# Binding a helix and a strand edge on a Roadblock/LC7 protein

This site posed two chemical problems at once. A helix presented greasy side chains that needed covering, mixed with polar ones that needed partners. Beside it, past an acidic loop, a strand offered backbone groups for hydrogen bonding. The target was a Roadblock/LC7 domain-containing protein from Bradymonadaceae, and the design was a 73-residue minibinder.

Target sequence: MDLFTVLEDLSAKLPGCKLASIVELESGMQLACVTAEDAAGAAGADAFQSELFRHLEELVPTLDCDGPLESVVLESSDTTFVSEPVGNTGYFWHVATDGSTTLGFTQAIMRKYRTRIADSVHALVGD

Starting binder: GYLFLIAKEDEDGTITLSPALVDEPEEVKPEDENTTVYELEPEFDKETNIATFTLPDSPVGDITIEARFAPSN

The two are predicted to dock like this:
Amino acid sequence: MDLFTVLEDLSAKLPGCKLASIVELESGMQLACVTAEDAAGAAGADAFQSELFRHLEELVPTLDCDGPLESVVLESSDTTFVSEPVGNTGYFWHVATDGSTTLGFTQAIMRKYRTRIADSVHALVGD
Amino acid sequence: GYLFLIAKEDEDGTITLSPALVDEPEEVKPEDENTTVYELEPEFDKETNIATFTLPDSPVGDITIEARFAPSN
Repeated sequence: MDLFTVLEDLSAKLPGCKLASIVELESGMQLACVTAEDAAGAAGADAFQSELFRHLEELVPTLDCDGPLESVVLESSDTTFVSEPVGNTGYFWHVATDGSTTLGFTQAIMRKYRTRIADSVHALVGD
Repeated sequence: GYLFLIAKEDEDGTITLSPALVDEPEEVKPEDENTTVYELEPEFDKETNIATFTLPDSPVGDITIEARFAPSN
């Protein structure tokens, strides 16, 4: 199953899914995306979330913990963003939903697809 | 480090947010009169390894960021 097909299947399971995007963490460059937004809006979200993820990773030395960043949740007035790494590929992915679905349901769907996303990205960039 | 949100208003009134991490809060200064900087209030819970950053009472809205970190072992 190719990467776009996996993302499309995931987005179909999330009521109110605005964006599901896989992004190279260091560059902010999109690898694959399913979005209800226009391309500029999706690119803007990719840039913001990758910058945020990198900044939070840099906080590890200043926190009383040594573990890597596992996930980021950003709640705003009308949108919830959930981000996590894609395995050890140097990519991460993020999903934006409106108020039609709960944070917990979004996280459960992302957990269900996590391995397929990681395998699909590895197949595309790791060969 | 200190996490900020930088809000830039363009000519049509659109506000663009970007995150910034700095070692000293005074390092973050508004670039111009169309730029506002917001320091996020941090809290770290050692039991859960969750860092929470909040932006209360903001013209750009209420924002909460939760960062979950894995245990080191």

All structures and outcomes here came from computational prediction rather than measurement, and real binding may differ.

At the start, the binder's sixth strand paired with target residues Glu70 to Glu75, while its sheet covered the target helix from Phe48 onward. Each candidate made replacements in the binder and was compared with the working design, the best found up to that point.

## Candidate 1: Pro19Thr + Leu21Ala

Binder Pro19 lay against target Phe48, Glu51, Leu52 and His55, and binder Leu21 against His55, Glu58 and Leu59. Upon replacement, the complex was predicted to form about as readily, so the working design stayed. Thr19 hydrogen-bonded to target Glu51 and His55, while Ala21 reached only His55. New polar bonds may have offset lost packing.

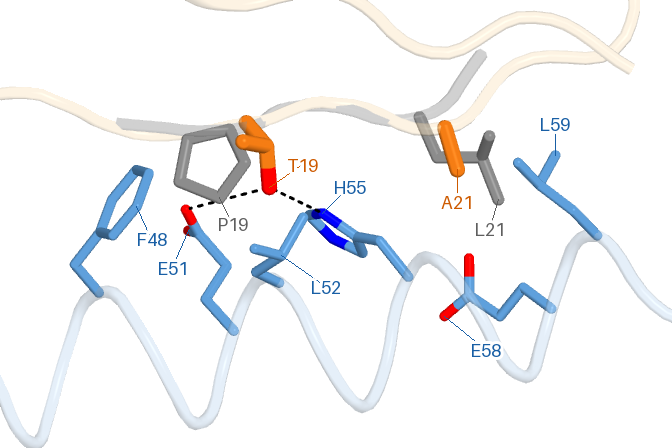
Pro19Thr + Leu21Ala near target Phe48, Glu51, His55 and Leu59, with old side chains gray, new ones orange and target residues blue. Throughout, dashed lines are the polar contacts of just the one model drawn; the description keeps to bonds found in a majority of the models.

## Candidate 2: Pro19His + Phe69Ile

Along with Pro19 on the helix, this changed binder Phe69, which nestled among target Val60, Leu63, Cys65 and Leu69. The pair was predicted to hurt binding. His19 added hydrogen bonds, but Ile69 lost target Leu63 and Leu69, and binder Leu5 left target Phe48. Isoleucine probably filled the hydrophobic patch less well than a ring, though histidine's bulk could also have mattered.

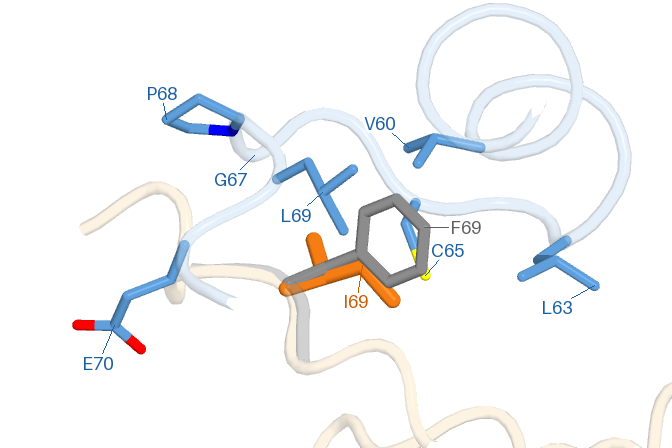
Phe69Ile near target Val60, Leu63, Cys65 and Leu69.

## Candidate 3: Phe44Leu + Phe69Tyr

Binder Phe44 shared target Leu63 and Cys65 with Phe69. Replacing both left the binder about equally potent in the prediction. Leu44 only grazed the target loop, whereas Tyr69 kept the ring's contacts and hydrogen-bonded to the backbone of target Leu56. A small loss and a small gain may have cancelled.

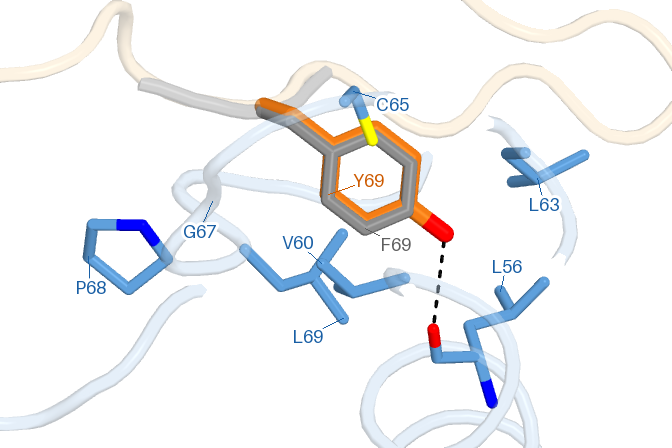
Phe69Tyr near target Leu56, Val60, Leu63 and Cys65.

## Candidate 4: Pro19Tyr + Leu21Met + Phe69Tyr

Binder Pro19 and Leu21 flanked target His55, and Phe69 covered the patch around Val60. Under these replacements, modelled binding was worse. Tyr69 again bonded to target Leu56, and Met21 kept leucine's partners. Tyr19, however, lacked proline's backbone hydrogen bond to His55, and binder Leu5 lost target Phe48, suggesting crowding at position 19.

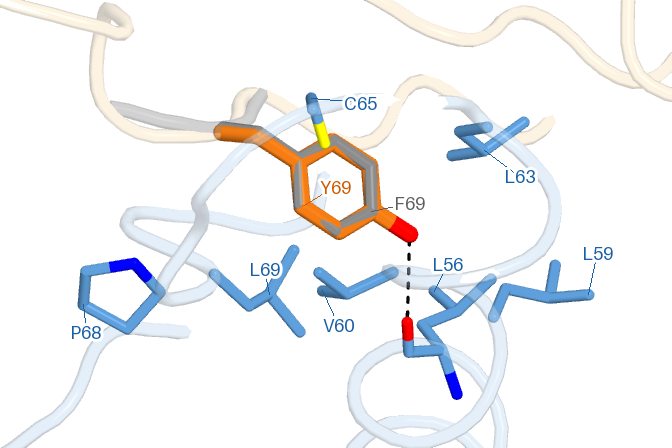
Phe69Tyr near target Leu56, Leu59, Val60 and Leu63.

## Candidate 5: Arg68Phe + Ala70Gly

Binder Arg68 paired through its backbone with target Glu70 and Ser71, while binder Ala70 bonded to Pro68 and touched Glu70. The expectation from the model was essentially unchanged binding. Phe68 gained contact with target Ser71 and Val73, and Gly70 gave up alanine's packing. The backbone bonds survived, which probably explained the tolerance.

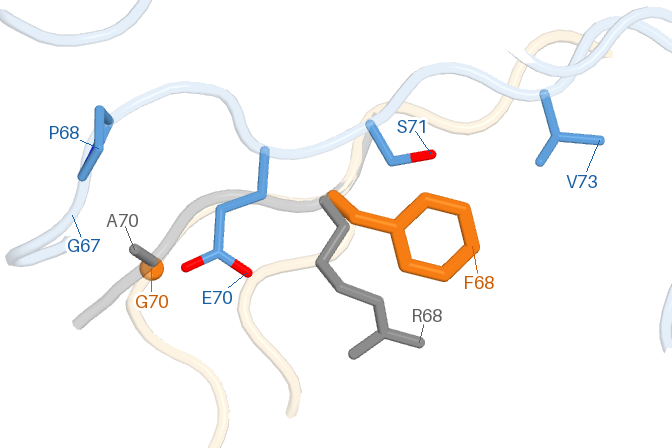
Arg68Phe + Ala70Gly near target Pro68, Glu70, Ser71 and Val73.

## Candidate 6: Leu5Asn + Leu17Asn + Pro19Phe

Binder Leu5 and Pro19 rested on target Phe48, which Leu17 only brushed. Relative to the working design, the computed interaction was far weaker. Asn5 made no lasting contact, although Asn17 and Phe19 both met Phe48. Polar amides probably made poor neighbours for that ring and may have unsettled the binder's sheet, with bulk at 19 another possible cost.

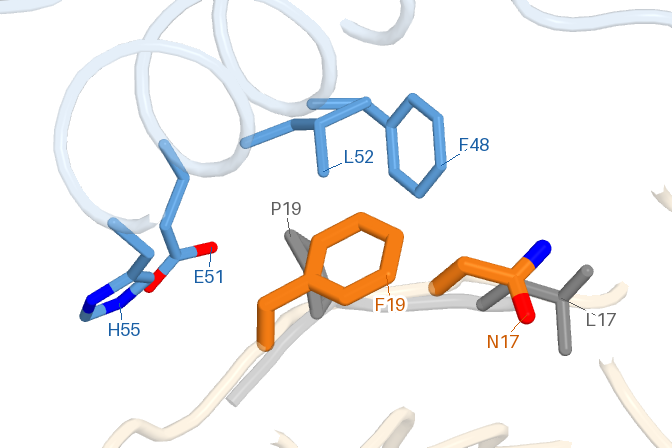
Pro19Phe + Leu17Asn near target Phe48, Glu51, Leu52 and His55.

## Candidate 7: Leu21Phe + Lys46Gln

Binder Leu21 spanned target His55, Glu58 and Leu59, and binder Lys46 touched Asp64 and bonded to its backbone. After these replacements, the complex was predicted to form less readily. Phe21 lost Glu58, and Gln46 scarcely reached Asp64. Removing a positive charge beside the acidic loop was a plausible cost, though the ring may have contributed.

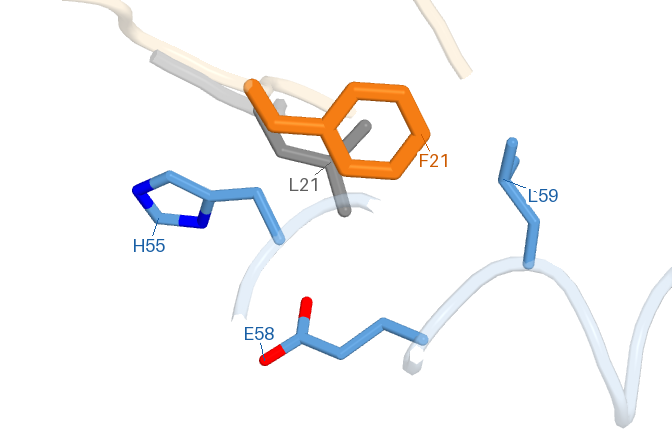
Leu21Phe near target His55, Glu58 and Leu59.

## Candidate 8: Gly1Pro + Phe53Tyr + Ile63Lys

Binder Gly1 hovered near target Leu59 and Thr62, Phe53 covered target Leu56 and Leu59, and Ile63 touched target Leu74. This set made little difference to predicted binding. Pro1 settled against its neighbours, Tyr53 kept both leucines, and Lys63 traded Leu74 for a hydrogen bond to target Ser76. This end of the strand seemed able to accept either chemistry.

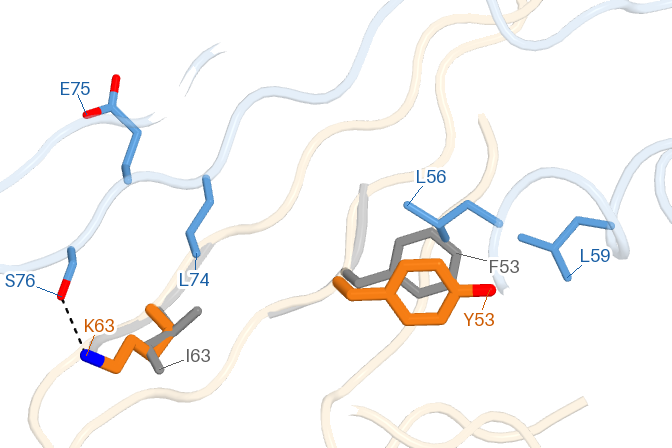
Phe53Tyr + Ile63Lys near target Leu56, Leu59, Leu74 and Ser76.

## Candidate 9: Leu5Met + Ala51Ser + Ile63Met

Binder Leu5 touched target Phe48, Ala51 fell just short of target Leu63, and Ile63 met target Leu74. The replacements rendered the binder about as potent as before in the model. Met5 kept Phe48, Ser51 remained marginal, and Met63 let go of Leu74. Methionine apparently supplied enough hydrophobic surface to stand in for Leu5.

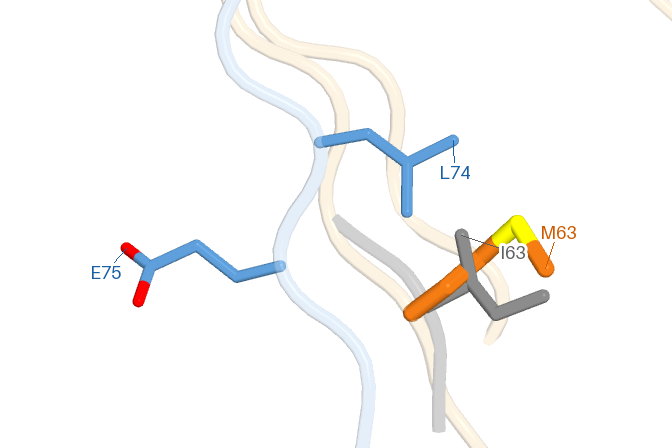
Ile63Met near target Leu74 and Glu75.

## Candidate 10: Pro19Leu + Phe44Leu + Ala70Gly

Binder Pro19 contacted the target helix, Phe44 met target Leu63 and Cys65, and Ala70 met target Pro68 and Glu70. Under this combination, predicted binding was worse. Leu19 lost His55, Leu44 packed only against Cys65, and Gly70 kept just its backbone bond. The latter two had appeared in neutral candidates, so suspicion fell on Leu19, although small losses could have accumulated.

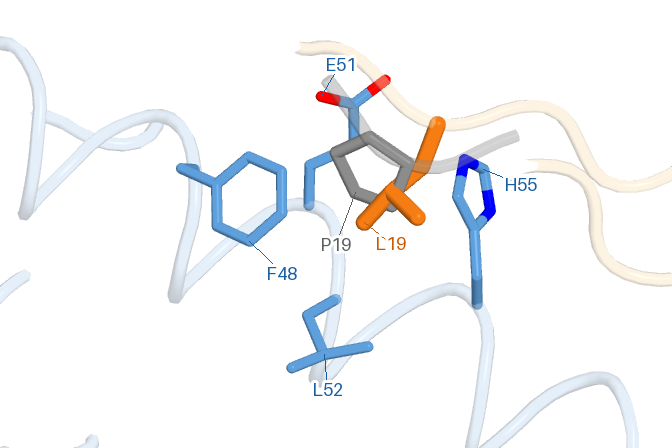
Pro19Leu near target Phe48, Glu51, Leu52 and His55.

## Candidate 11: Leu17Ser + Leu21Lys + Ala67Leu

Binder Leu17 skimmed target Phe48, Leu21 lay beside Glu58, and Ala67 touched Leu56. The model suggested that the replacements weakened binding. Ser17 stayed peripheral, Lys21 formed a salt bridge with target Glu58, and Leu67 additionally reached target Leu69. Yet binder Phe44 and Phe69 both lost target Leu63, so the larger residue at 67 may have wedged the surfaces apart.

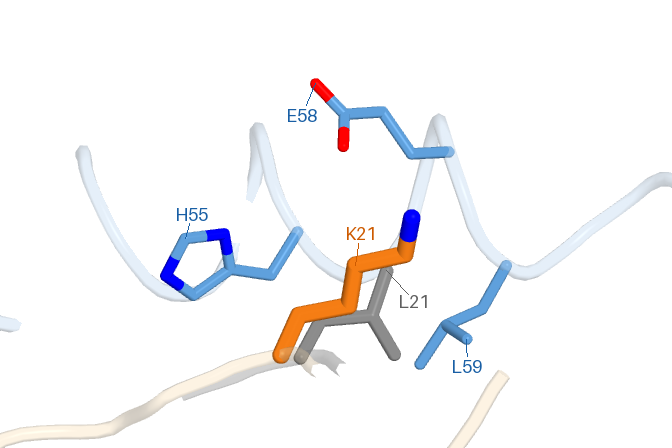
Leu21Lys near target His55, Glu58 and Leu59.

## Candidate 12: Pro19Asn + Phe44Gln + Glu66Arg

Binder Pro19 faced target His55, Phe44 covered Leu63 and Cys65, and Glu66 paired with the backbone of Val73. Relative to the working design, the computed interaction was neither clearly stronger nor weaker. Asn19 hydrogen-bonded to the helix, Gln44 bonded to target Leu63's backbone, and Arg66 formed a salt bridge with Glu75. Because polar groups must shed water to pair, these bonds may only have repaid that cost.

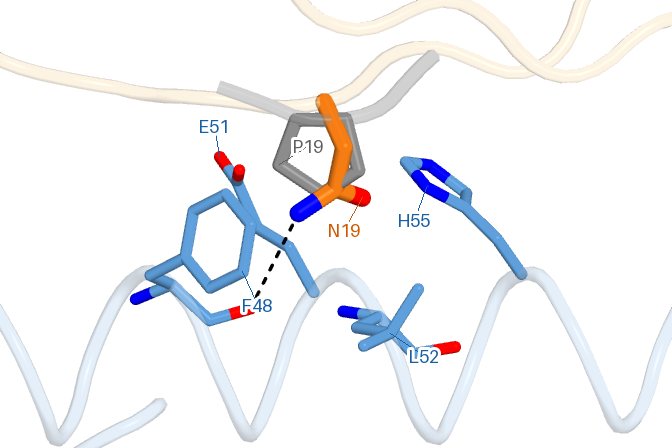
Pro19Asn near target Phe48, Glu51, Leu52 and His55.

## Candidate 13: Leu5Ala + Leu21Ala + Glu66Pro

Binder Leu5 and Leu21 rested on the target helix, and Glu66 paired with target Val73. Upon replacement, the complex was predicted to form far less readily, and the model could not place the binder reliably. Proline lacks a backbone NH and probably disrupted strand pairing, while the alanines removed hydrophobic surface.

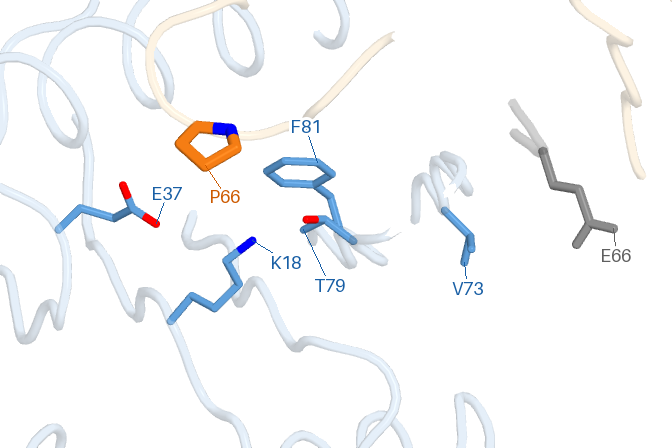
Glu66Pro, laid onto the working design's pose, with target Lys18, Glu37, Val73, Thr79 and Phe81.

## Candidate 14: Pro19Ser + Phe69Tyr

Binder Pro19 lay by target Glu51 and His55, and Phe69 sat in the patch around Val60. The pair was predicted to help binding, and this became the working design. Ser19 hydrogen-bonded to His55 and, through a backbone bond, to Glu51. Tyr69 again bonded to target Leu56, and binder Gly1 gained a backbone bond to Thr62. Earlier Tyr69 candidates had not improved, so the small polar serine plausibly mattered, though it was never tested alone.

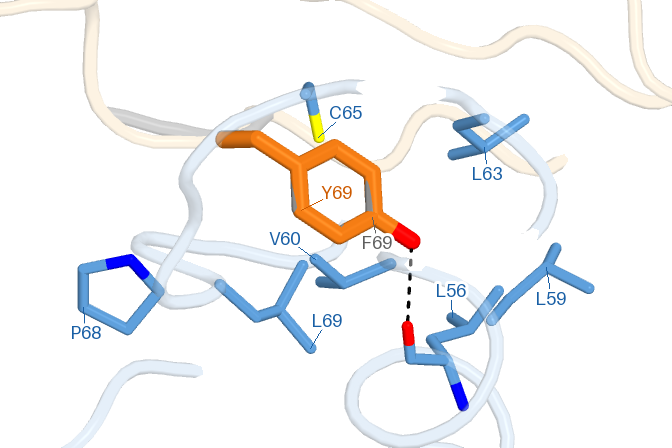
Phe69Tyr near target Leu56, Val60, Leu63 and Leu69.

## Candidate 15: Gly1Lys + Phe44Lys + Ala51Leu

In the new working design, binder Gly1 bonded to target Thr62, Phe44 covered Leu63 and Cys65, and Ala51 hardly reached Leu63. These replacements made the binder less potent in the prediction. Lys1 exchanged Thr62 for a salt bridge with Glu58, Lys44 bonded to the target's Leu63 and Asp64 backbone, and Leu51 met Val60, Leu63 and Cys65. Binder Tyr69 lost target Leu56, and Lys46 lost a salt bridge with Asp64. With gains and losses mixed, the cause was unclear.

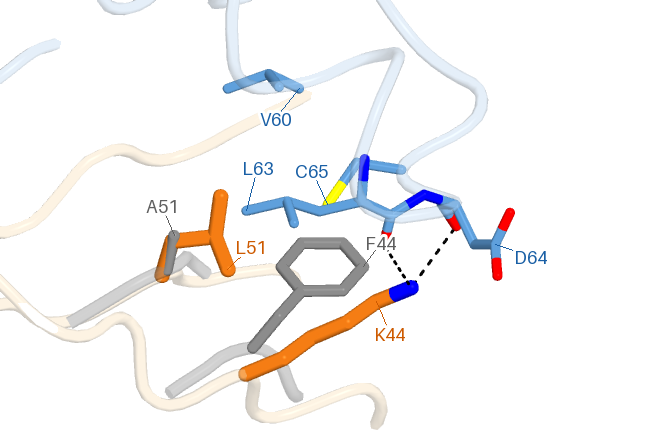
Phe44Lys + Ala51Leu near target Val60, Leu63, Asp64 and Cys65.

## Candidate 16: Phe44Lys + Asn49Arg + Ala51Leu

Binder Phe44 covered target Leu63 and Cys65, while Asn49 and Ala51 only grazed Cys65 and Leu63, respectively. Under these replacements, modelled binding was better, and all three joined Ser19 and Tyr69 in the working design. Lys44 again bonded to the loop backbone, Leu51 filled the hydrophobic patch, and Arg49 formed a salt bridge with target Glu70. Tyr69 lost target Leu56 here too, so that loss alone could not explain the previous result. The difference lay in adding Arg49, keeping Gly1, or both.

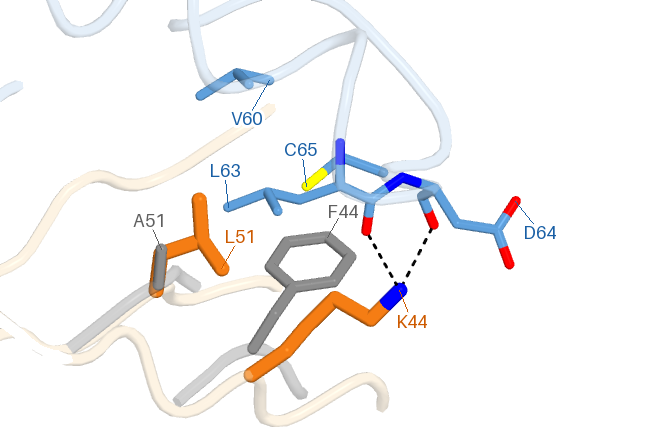
Phe44Lys + Ala51Leu beside target Val60, Leu63, Asp64 and Cys65.

## Candidate 17: Ala70Val + Pro71Gln

Binder Ala70 bonded to the backbone of target Gly67 and Pro68 and touched Glu70, while binder Pro71 made only glancing contact. The model indicated that the pair greatly weakened binding. Val70 kept the backbone bonds and Gln71 stayed marginal, but binder Arg49 lost its salt bridge with target Glu70. A branched side chain, or the loss of proline's rigidity, may have disturbed this corner.

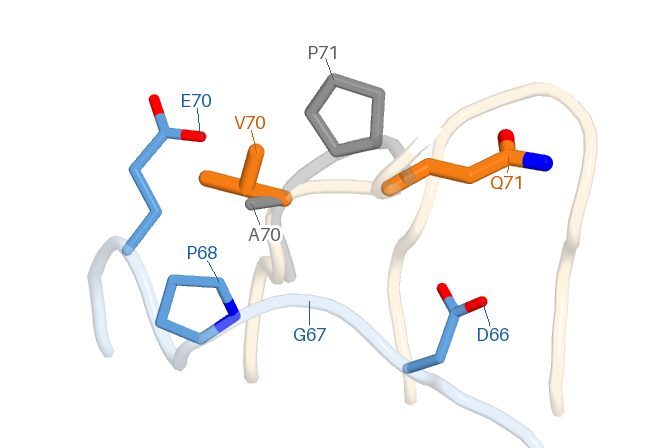
Ala70Val + Pro71Gln near target Asp66, Gly67, Pro68 and Glu70.

## The resulting design

Candidate 16 was the best overall. It carried Pro19Ser + Phe44Lys + Asn49Arg + Ala51Leu + Phe69Tyr and was predicted to bind far better than the start, with a confidently modelled interface.

Final binder: GYLFLIAKEDEDGTITLSSALVDEPEEVKPEDENTTVYELEPEKDKETRILTFTLPDSPVGDITIEARYAPSN

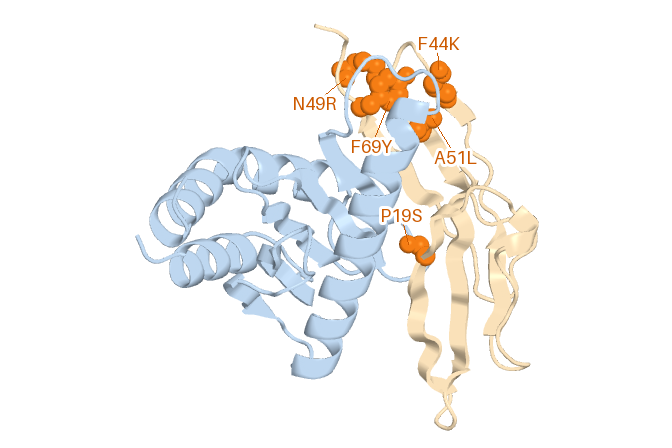
The whole final complex, with the target pale blue, the binder pale orange and side chains differing from the start as orange spheres.

## What this target wanted

Since replacements always came in groups, preferences at single positions remained inferences. The predictions favored intact backbone pairing from binder positions 64, 66, 68 and 70, with tolerance for different side chains at 66 and 68. They favored hydrophobic cover from binder Leu5 on target Phe48, Leu21 and Phe53 on the helix, and Leu51 on Val60, Leu63 and Cys65, with an aromatic residue nearby at 69.

Among polar contacts, the predictions favored serine at binder position 19, facing target Glu51 and His55, and positive residues at 44, 46 and 49 near the acidic loop and Glu70. A new salt bridge was no guarantee of improvement.

The changes to avoid, on this computed evidence, were bulky residues at binder position 19, loss of hydrophobic surface at 5, proline in the pairing strand, enlargement of Ala67, and disturbance of the Ala70–Pro71 corner.